# Single-residue changes in a minibinder against an HD domain-containing protein

## The starting complex

The starting design is a helical minibinder of 93 residues that lies across a mostly helical face of its target, an HD domain-containing protein from Bacillota. All structures and outcomes here are computed, so each shift in binding is a prediction and not a measurement.

Target sequence: MDCLQKIWEHPLYQEHYRKLQKLERERELCCHTLEHFLDVARLTYIYALEEGLSVSRKVIYAAGLLHDIGKDLQYTDGIPHEESSAQIAARILPDCEVSREEQEIIVDLILTHRKKKKACKARLNELFYKADKGSRNCLICPASSQCSWSDEKKNLKIHY

Starting binder: SAAFTEYIRFKYLLRKDDPKKFKKLKKLFKKALKSGNKKDILEFVKYDKKLMKEYGLDVSGLDTKKLVKDLYDYFNKGIYKNHVFSYVVMFRN

Backbone model:
């Protein structure tokens, strides 16, 4: 079974995904669904290809699937979701035929995905950050009025 | 599971509410990582369990000997287990 499918089907993944969907639906928030996770991955991979980077599609898509999975704990407990997502990822990835080196890269992408600047800048981390910000469709978002993003941060013009 | 989620909450609360204790726990982890010896690993595990008890977590099912062995195998042999990698990630910085 493919590594990405093993991540999706993992009981811990499904537990947090289900809770996240329920919390965002009940609170009428901007929904962080599988579609969003895959959009972040696709956009990151597109950016990497455009720059001629030698990158792993598997690593990028695993990071996309996992980067917001711990957001349920942010809603319930105030834990920064890049941290809770990294912890959940660290528990899941060893079960998914992901090498030690790949696990380290994926977790680092998750931990840094909300940080504009990082002292140890890998270009992939910068592209993942860019893709995460750029993937959200704010023009038709039903939760726009409740969103914590400023109008400057929101994606209010069509772009890549 | 529920137990893993409780552990995430515990570490977050420890860091927020008891930063000196969190720094000590992190220092013991990093010392154990650097040395790889069982004495330093046991010191980390004992302090981790003590803090879990202080925060009300049920540690009766936590096998100290098994955890020390699993951490030893990770630090010295590169043998990953999912519970060990989550510790590594938690104290990475």
């Amino acid at each position: 079974m493919d590594c990405l499918q093993k991540i999706w089907e993992h009981p811990l993944y499904q537990e947090h995904y289900r809770k996240l969907q329920k919390l965002e639906r009940e609170r009428e928030l901007c929904c962080h669904t599988l579609e969003h996770f895959l959009d972040v991955a696709r956009l990151t991979y597109i950016y990497a290809l455009e720059e001629g980077l030698s990158v792993s599609r598997k690593v990028i898509y695993a990071a996309g699937l996992l980067h917001d999975i711990g957001k349920d704990l942010q809603y319930t407990d105030g834990i920064p979701h890049e941290e809770s997502s990294a912890q959940i990822a660290a528990r899941i990835l060893p079960d998914c035929e992901v090498s030690r080196e790949e696990q380290e890269i994926i977790v680092d992408l998750i931990l840094t995905h909300r940080k504009k600047k990082k002292a140890c800048k890998a270009r992939l981390n910068e592209l993942f950050y860019k893709a995460d910000k750029g993937s959200r469709n704010c023009l038709i978002c039903p939760a726009s009025s409740q969103c914590s993003w400023s109008d400057e941060k929101k994606n209010l013009k069509i772009h890549y | 599971s529920a137990a893993f989620t409780e552990y995430i909450r515990f570490k977050y609360l420890l860091r927020k509410d008891d930063p000196k204790k969190f720094k000590k726990l992190k220092k013991l982890f990093k010392k154990a990582l650097k040395s790889g010896n069982k004495k330093d690993i046991l010191e980390f595990v004992k302090y981790d369990k003590k803090l879990m008890k202080e925060y009300g977590l049920d540690v009766s099912g936590l096998d100290t000997k098994k955890l020390v062995k699993d951490l030893y195998d990770y630090f010295n042999k590169g043998i990953y287990k999912n519970h060990v990698f989550s510790y590594v990630v938690m104290f990475r910085n």

The binder's first helix sets Phe4 and Ile8 against a patch that includes target Leu12, Leu73 and Gln87. Further along it, Arg9 and Arg15 form salt bridges with target Asp77 and Glu83, while Tyr12 rests on the target loop from Gly78 to Pro80. The fifth helix presents Phe85, Val89 and Met90 to the surface around target Gln87, Ala90 and Val107, flanked by binder loop residues Tyr80, Asn82 and Arg92. Each mutant carries one change and is compared with the incumbent, the best design so far, from which it is made.

## Contacts near the target's acidic residues

The interface after p.Arg92Met is predicted to be less stable. Binder Arg92 forms a salt bridge with target Glu104, whereas uncharged methionine finds no lasting partner. In this starting pose, the missing charge pair may account for the decline.

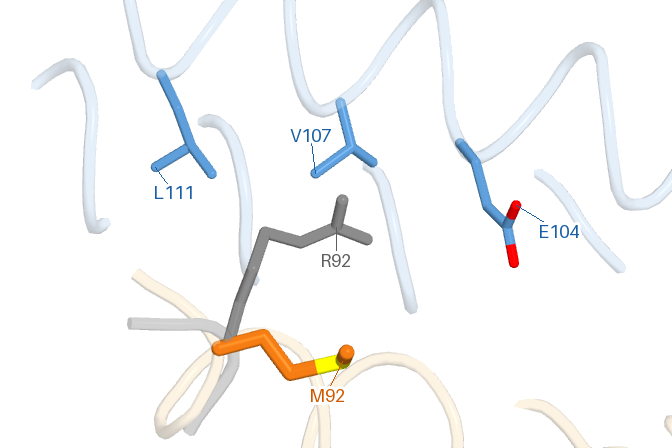
The p.Arg92Met site near target Glu104, Val107 and Leu111, with the old side chain gray, the new one orange and target residues blue. These views use one predicted model apiece and draw its polar contacts as dashes; the text counts only contacts that most of the models share.

The change p.Arg9Asp is computed to be strongly unfavorable. Arg9 both packs and pairs with target Asp77, and the mutant cannot be placed on the target with confidence. Repulsion between two carboxylates is a likely cause, though there is no reliable structure to confirm it.

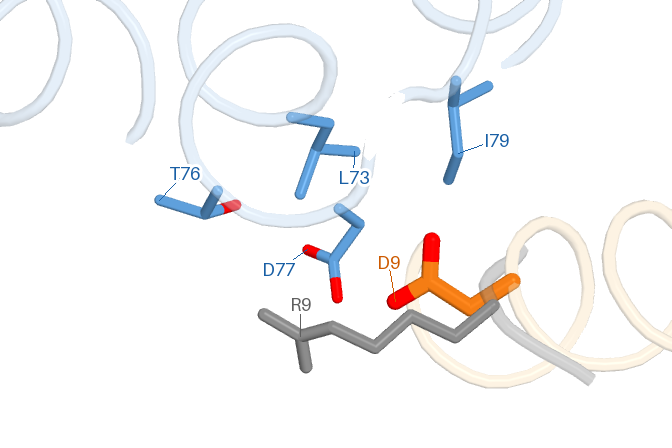
The p.Arg9Asp mutant laid onto the earlier pose, beside target Leu73, Thr76, Asp77 and Ile79.

The binder bearing p.Tyr74Lys is expected to engage the target far less tightly than the incumbent, and its placement is also uncertain. Tyr74, in the fourth helix, only grazes target Arg100 and Glu104, too little to explain the result. Its ring may instead support the binder's own fold.

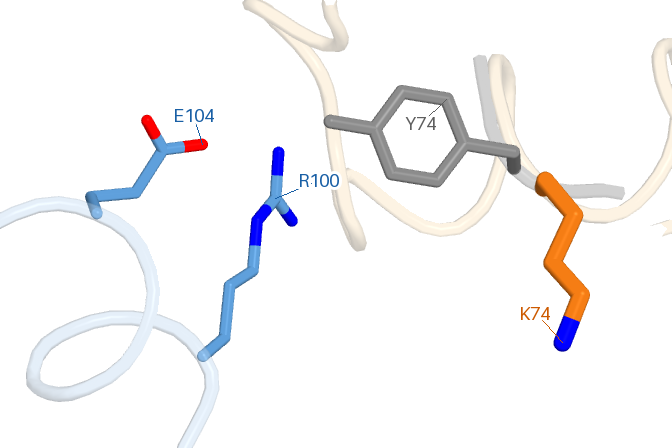
The p.Tyr74Lys mutant laid onto the earlier pose, near target Arg100 and Glu104.

## Around the fifth helix and along the first

With p.His83Phe, predicted binding goes up, and this mutant becomes the incumbent. Both rings merely brush target Arg91 from the fifth helix, and binder Asn82 loses its packing on target Pro94 and its hydrogen bond to Asp95. The contacts therefore leave the gain unexplained.

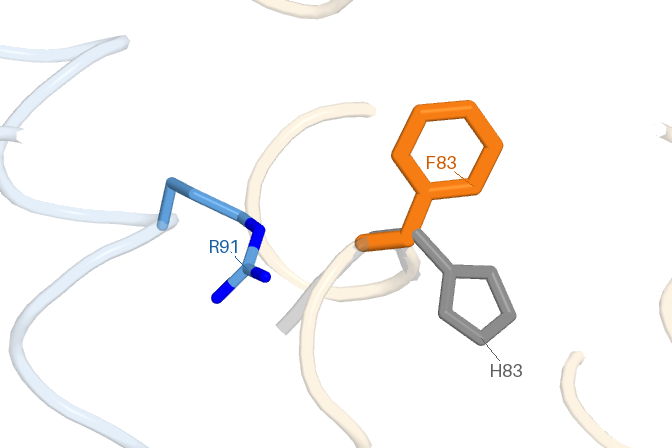
The p.His83Phe site beside target Arg91.

After p.Tyr80Phe, the modelled interface is about as stable as before, so the incumbent stays. Removing the hydroxyl ends this loop residue's hydrogen bonds to target Arg100 and Glu104, but the ring still packs on Arg100 and Gln103 and adds Pro94. The hydroxyl appears dispensable while that packing persists.

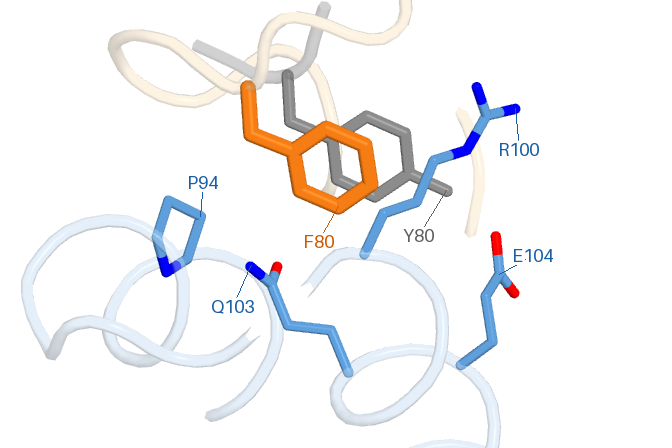
The p.Tyr80Phe site among target Pro94, Arg100, Gln103 and Glu104.

The prediction for p.Arg15Met is strongly unfavorable. The salt bridge to target Glu83 disappears, methionine makes no stable contact, and the binder shifts on the target, with its Phe4 leaving target Ile88. The charge pair probably helps to position the first helix, which a neutral chain of similar length cannot do.

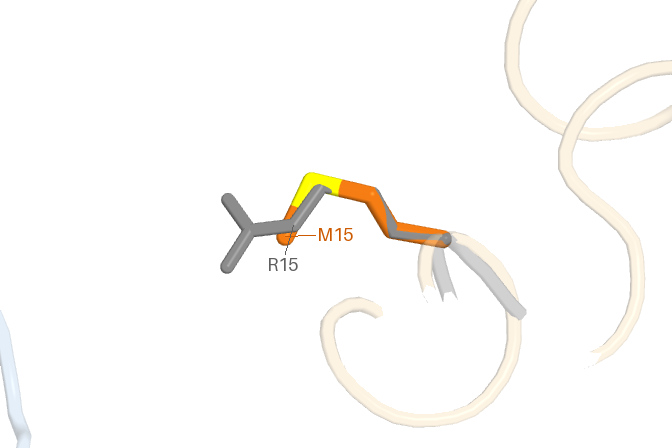
The p.Arg15Met site, with the old binder laid onto the new pose and no target residue close enough to draw.

A binder carrying p.Tyr80Pro is predicted to hold the target less tightly than the incumbent. Proline gives up tyrosine's hydrogen bonds and packing, and only skims target Gln103. Binder Tyr74 gains a hydrogen bond to target Arg100, while Tyr12 loses its bond to the backbone of target Gly78. Since phenylalanine is tolerated here, the cost probably lies in the missing aromatic ring or in proline's constraint on the loop.

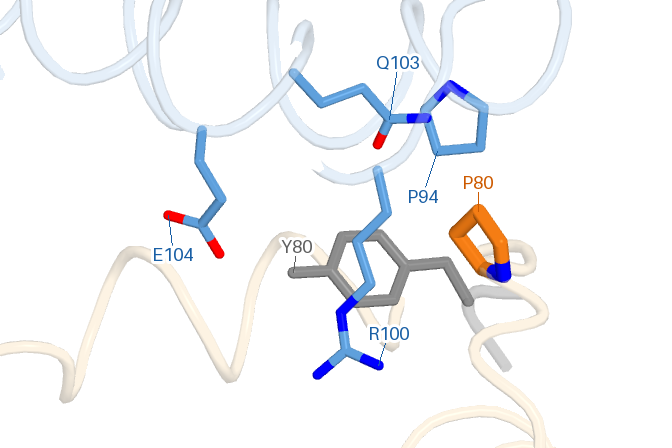
The p.Tyr80Pro site near target Pro94, Arg100, Gln103 and Glu104.

If p.Ile8Phe is applied, computed binding falls sharply. Isoleucine packs on target Leu73 and Gln87. Phenylalanine keeps Gln87 and reaches Ile79, Glu83 and Ser84, but leaves Leu73, as does binder Thr5. The larger ring seems to fit poorly where the branched side chain sits, despite touching more of the target.

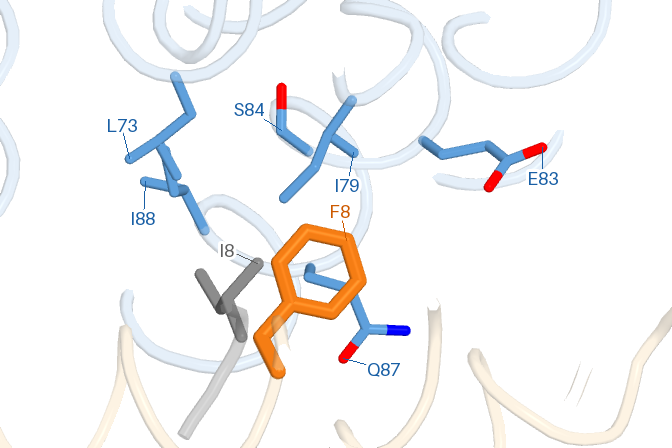
The p.Ile8Phe site among target Leu73, Ile79, Glu83, Ser84 and Gln87.

The interface after p.Phe85Tyr is predicted to be roughly as stable as before, and the change is not retained. The ring stays on target Ala90, Gln103, Glu104 and Val107, adding Pro94 and a hydrogen bond to Glu104. That bond may only repay the cost of drawing the hydroxyl out of water.

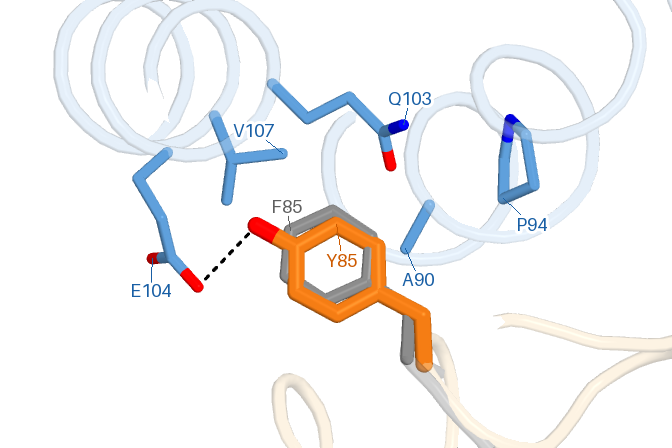
The p.Phe85Tyr site against target Ala90, Pro94, Gln103, Glu104 and Val107.

The change p.Lys11Phe is computed to be favorable, and it joins p.His83Phe in the incumbent. Neither side chain keeps contact with the target from this first-helix position. Elsewhere, binder Thr5 gains a hydrogen bond to target Glu15, and the backbone of binder Gly78 gains one to target Arg100. Binder Phe4, Tyr80 and Val89 lose packing on target Ile88, Gln103 and Ala86, respectively. The benefit is presumably indirect, perhaps arising from how the helix settles.

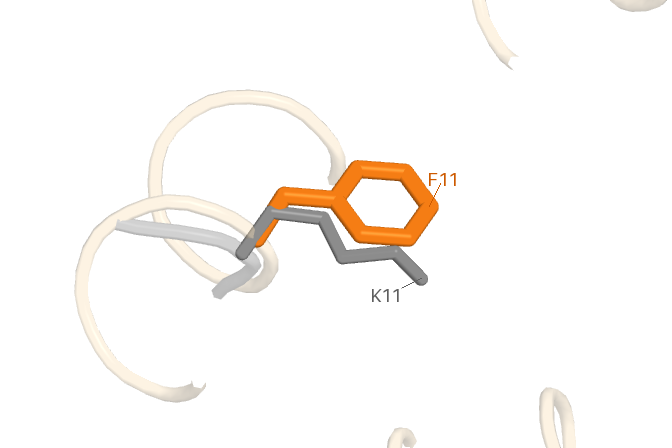
The p.Lys11Phe site, with no target residue near enough to draw.

The binder bearing p.Phe4Leu is expected to engage the target less tightly than the incumbent. Leucine retains target Leu12 and Arg91 but trades Gln87 for Ile88. Neighboring Thr5 loses its hydrogen bonds to target Glu15 and His16 and its packing on His16, suggesting that the broad ring helps to seat this end of the helix.

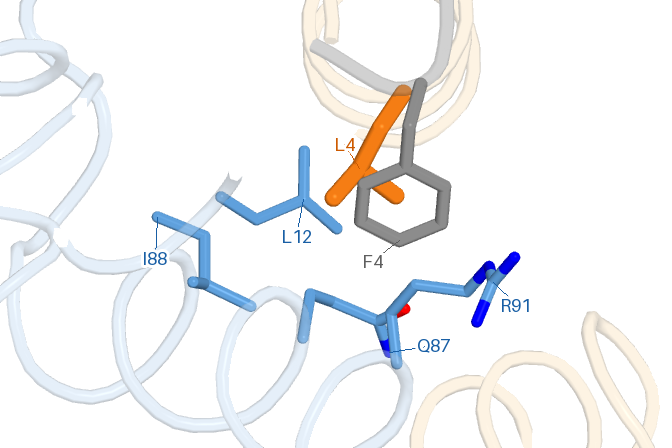
The p.Phe4Leu site among target Leu12, Gln87, Ile88 and Arg91.

With p.Glu6Pro, predicted binding goes down. Neither residue has a persistent target contact, yet binder Thr5 loses its bond to target Glu15 and its packing on His16, and the bond from binder Gly78 to target Arg100 also goes. Proline lacks a backbone amide hydrogen and may distort the first helix.

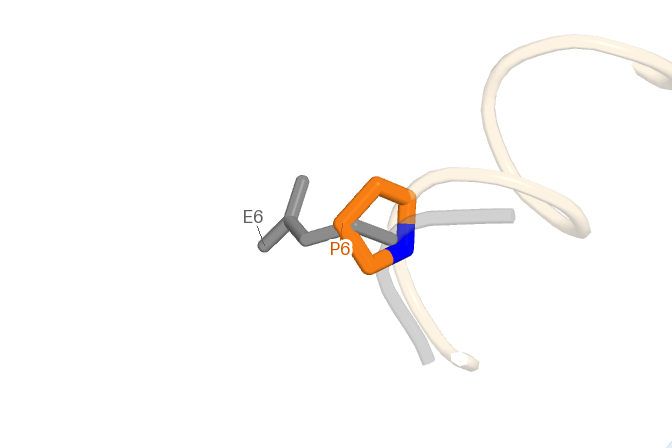
The p.Glu6Pro site, with no target residue within drawing range.

## The fourth and fifth helices and the adjoining loop

After p.Phe75Leu, the modelled interface is about as stable as before, and the incumbent is kept. Neither residue engages the target steadily from the fourth helix. Binder Val89 regains target Ala86, while binder Ser86 loses a backbone hydrogen bond with target Gln87. Either hydrophobic side chain seems adequate here.

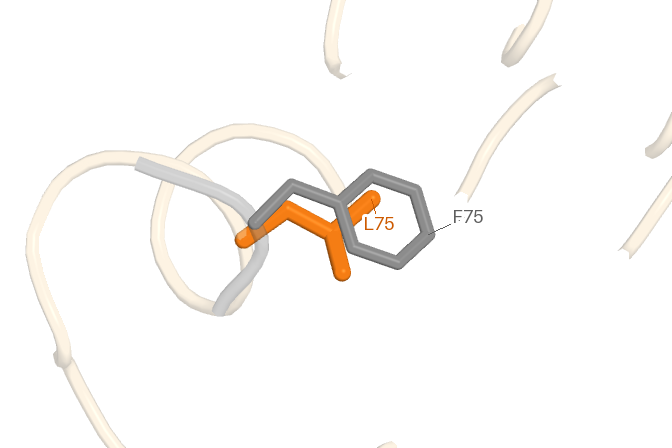
The p.Phe75Leu site, with no target residue close enough to show.

The computed effect of p.Met90Pro is unfavorable. Proline still packs on target Gln87, and new contacts appear elsewhere, including a hydrogen bond from binder Tyr74 to target Glu104. However, binder Thr5 loses its hold on target Glu15 and His16. Methionine's long, flexible chain may support a fit that rigid proline cannot.

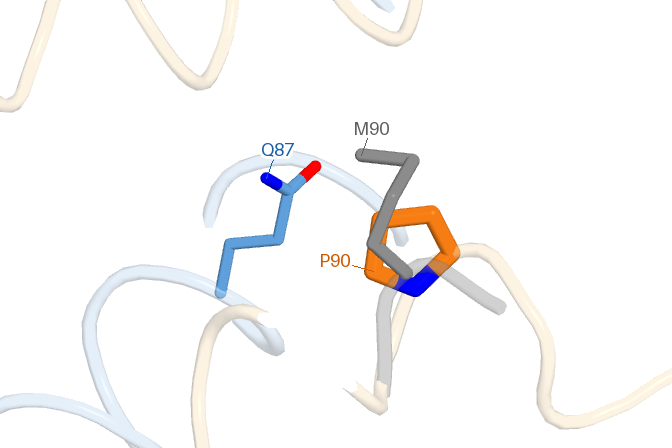
The p.Met90Pro site beside target Gln87.

The binder bearing p.Arg92Glu is predicted to engage the target less tightly than the incumbent. In this background, Arg92 has no salt bridge and only grazes target Glu104, Val107, Asp108 and Leu111. Glutamate makes no lasting contact, and binder Met90 comes off target Gln87, although Ser86 gains a hydrogen bond to it. A negative charge is plausibly unwelcome near the two target carboxylates.

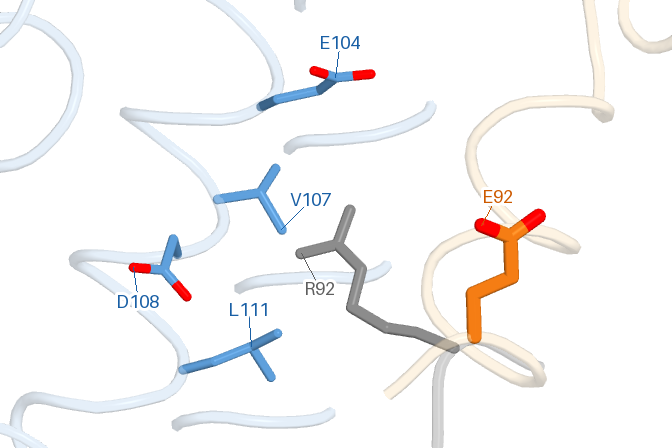
The p.Arg92Glu site near target Glu104, Val107, Asp108 and Leu111.

If p.Arg92Ala is applied, predicted binding stays about level, and the incumbent remains. Alanine gives up arginine's glancing contacts. Elsewhere, binder Phe4 regains target Ile88, Ser86 exchanges its bond with target Gln87 for one to the backbone of Arg91, and Arg9 approaches the like-charged target Lys19. Arg92 thus seems expendable once its salt bridge is absent, whereas the methionine mutant removed an intact pair.

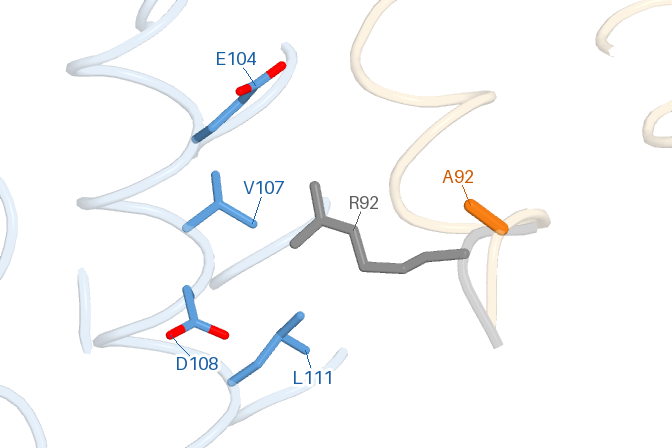
The p.Arg92Ala site near target Glu104, Val107, Asp108 and Leu111.

The interface after p.Met90Asn is predicted to be far less stable. A hydrogen bond to target Gln87 replaces methionine's packing, and binder Thr5 again loses target Glu15 and His16, despite added packing from binder Ile8, Tyr80 and Val89. Together with the proline result, this suggests that the site prefers a long nonpolar chain.

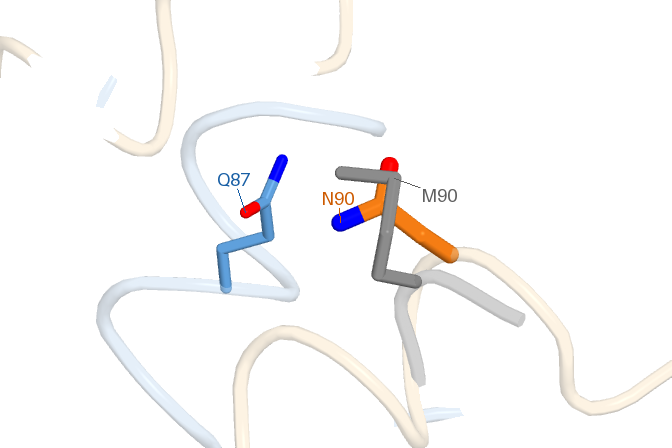
The p.Met90Asn site beside target Gln87.

## What the target asks of a binder

The best design is p.Lys11Phe/p.His83Phe, with a confidently modelled interface and much better predicted binding than the starting design.

Final binder: SAAFTEYIRFFYLLRKDDPKKFKKLKKLFKKALKSGNKKDILEFVKYDKKLMKEYGLDVSGLDTKKLVKDLYDYFNKGIYKNFVFSYVVMFRN

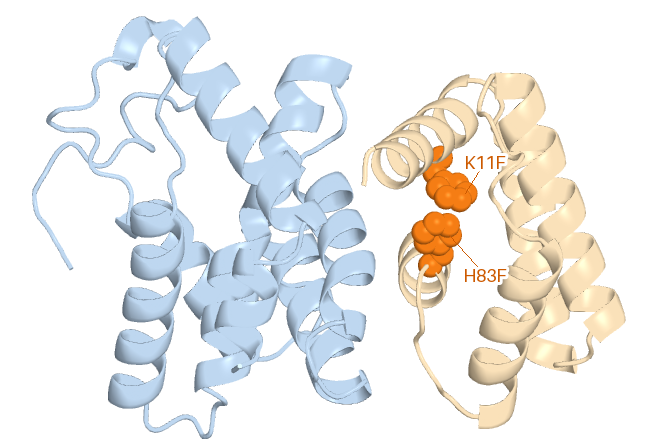
The final complex, with the target pale blue, the binder pale orange and the side chains that differ from the start as orange spheres.

On the binder's first helix, the predictions favor an aromatic ring at position 4, compact isoleucine at 8, and arginines at 9 and 15 facing target Asp77 and Glu83. Thr5 is not itself varied, but several mutants with weaker predicted binding lose its contacts with target Glu15 and His16. Tyr12 and Val89 also contribute packing and remain untested.

Across the rest of the interface, they favor tyrosine or phenylalanine at binder position 80 near target Arg100, either ring at 85 over target Ala90 and Val107, and methionine at 90 against target Gln87. Phenylalanine helps at 83, which packs on target Arg91 in the final model, and at 11, which has no steady target contact. Tyr74 is best retained, while position 75 accepts leucine and, in the final background, 92 accepts alanine.

The predictions argue against acidic residues at binder positions 9 and 92, proline at 6, 80 and 90, and an aromatic ring at 8. They also disfavor breaking an intact salt bridge, or trading the nonpolar packing on target Gln87 for a hydrogen bond.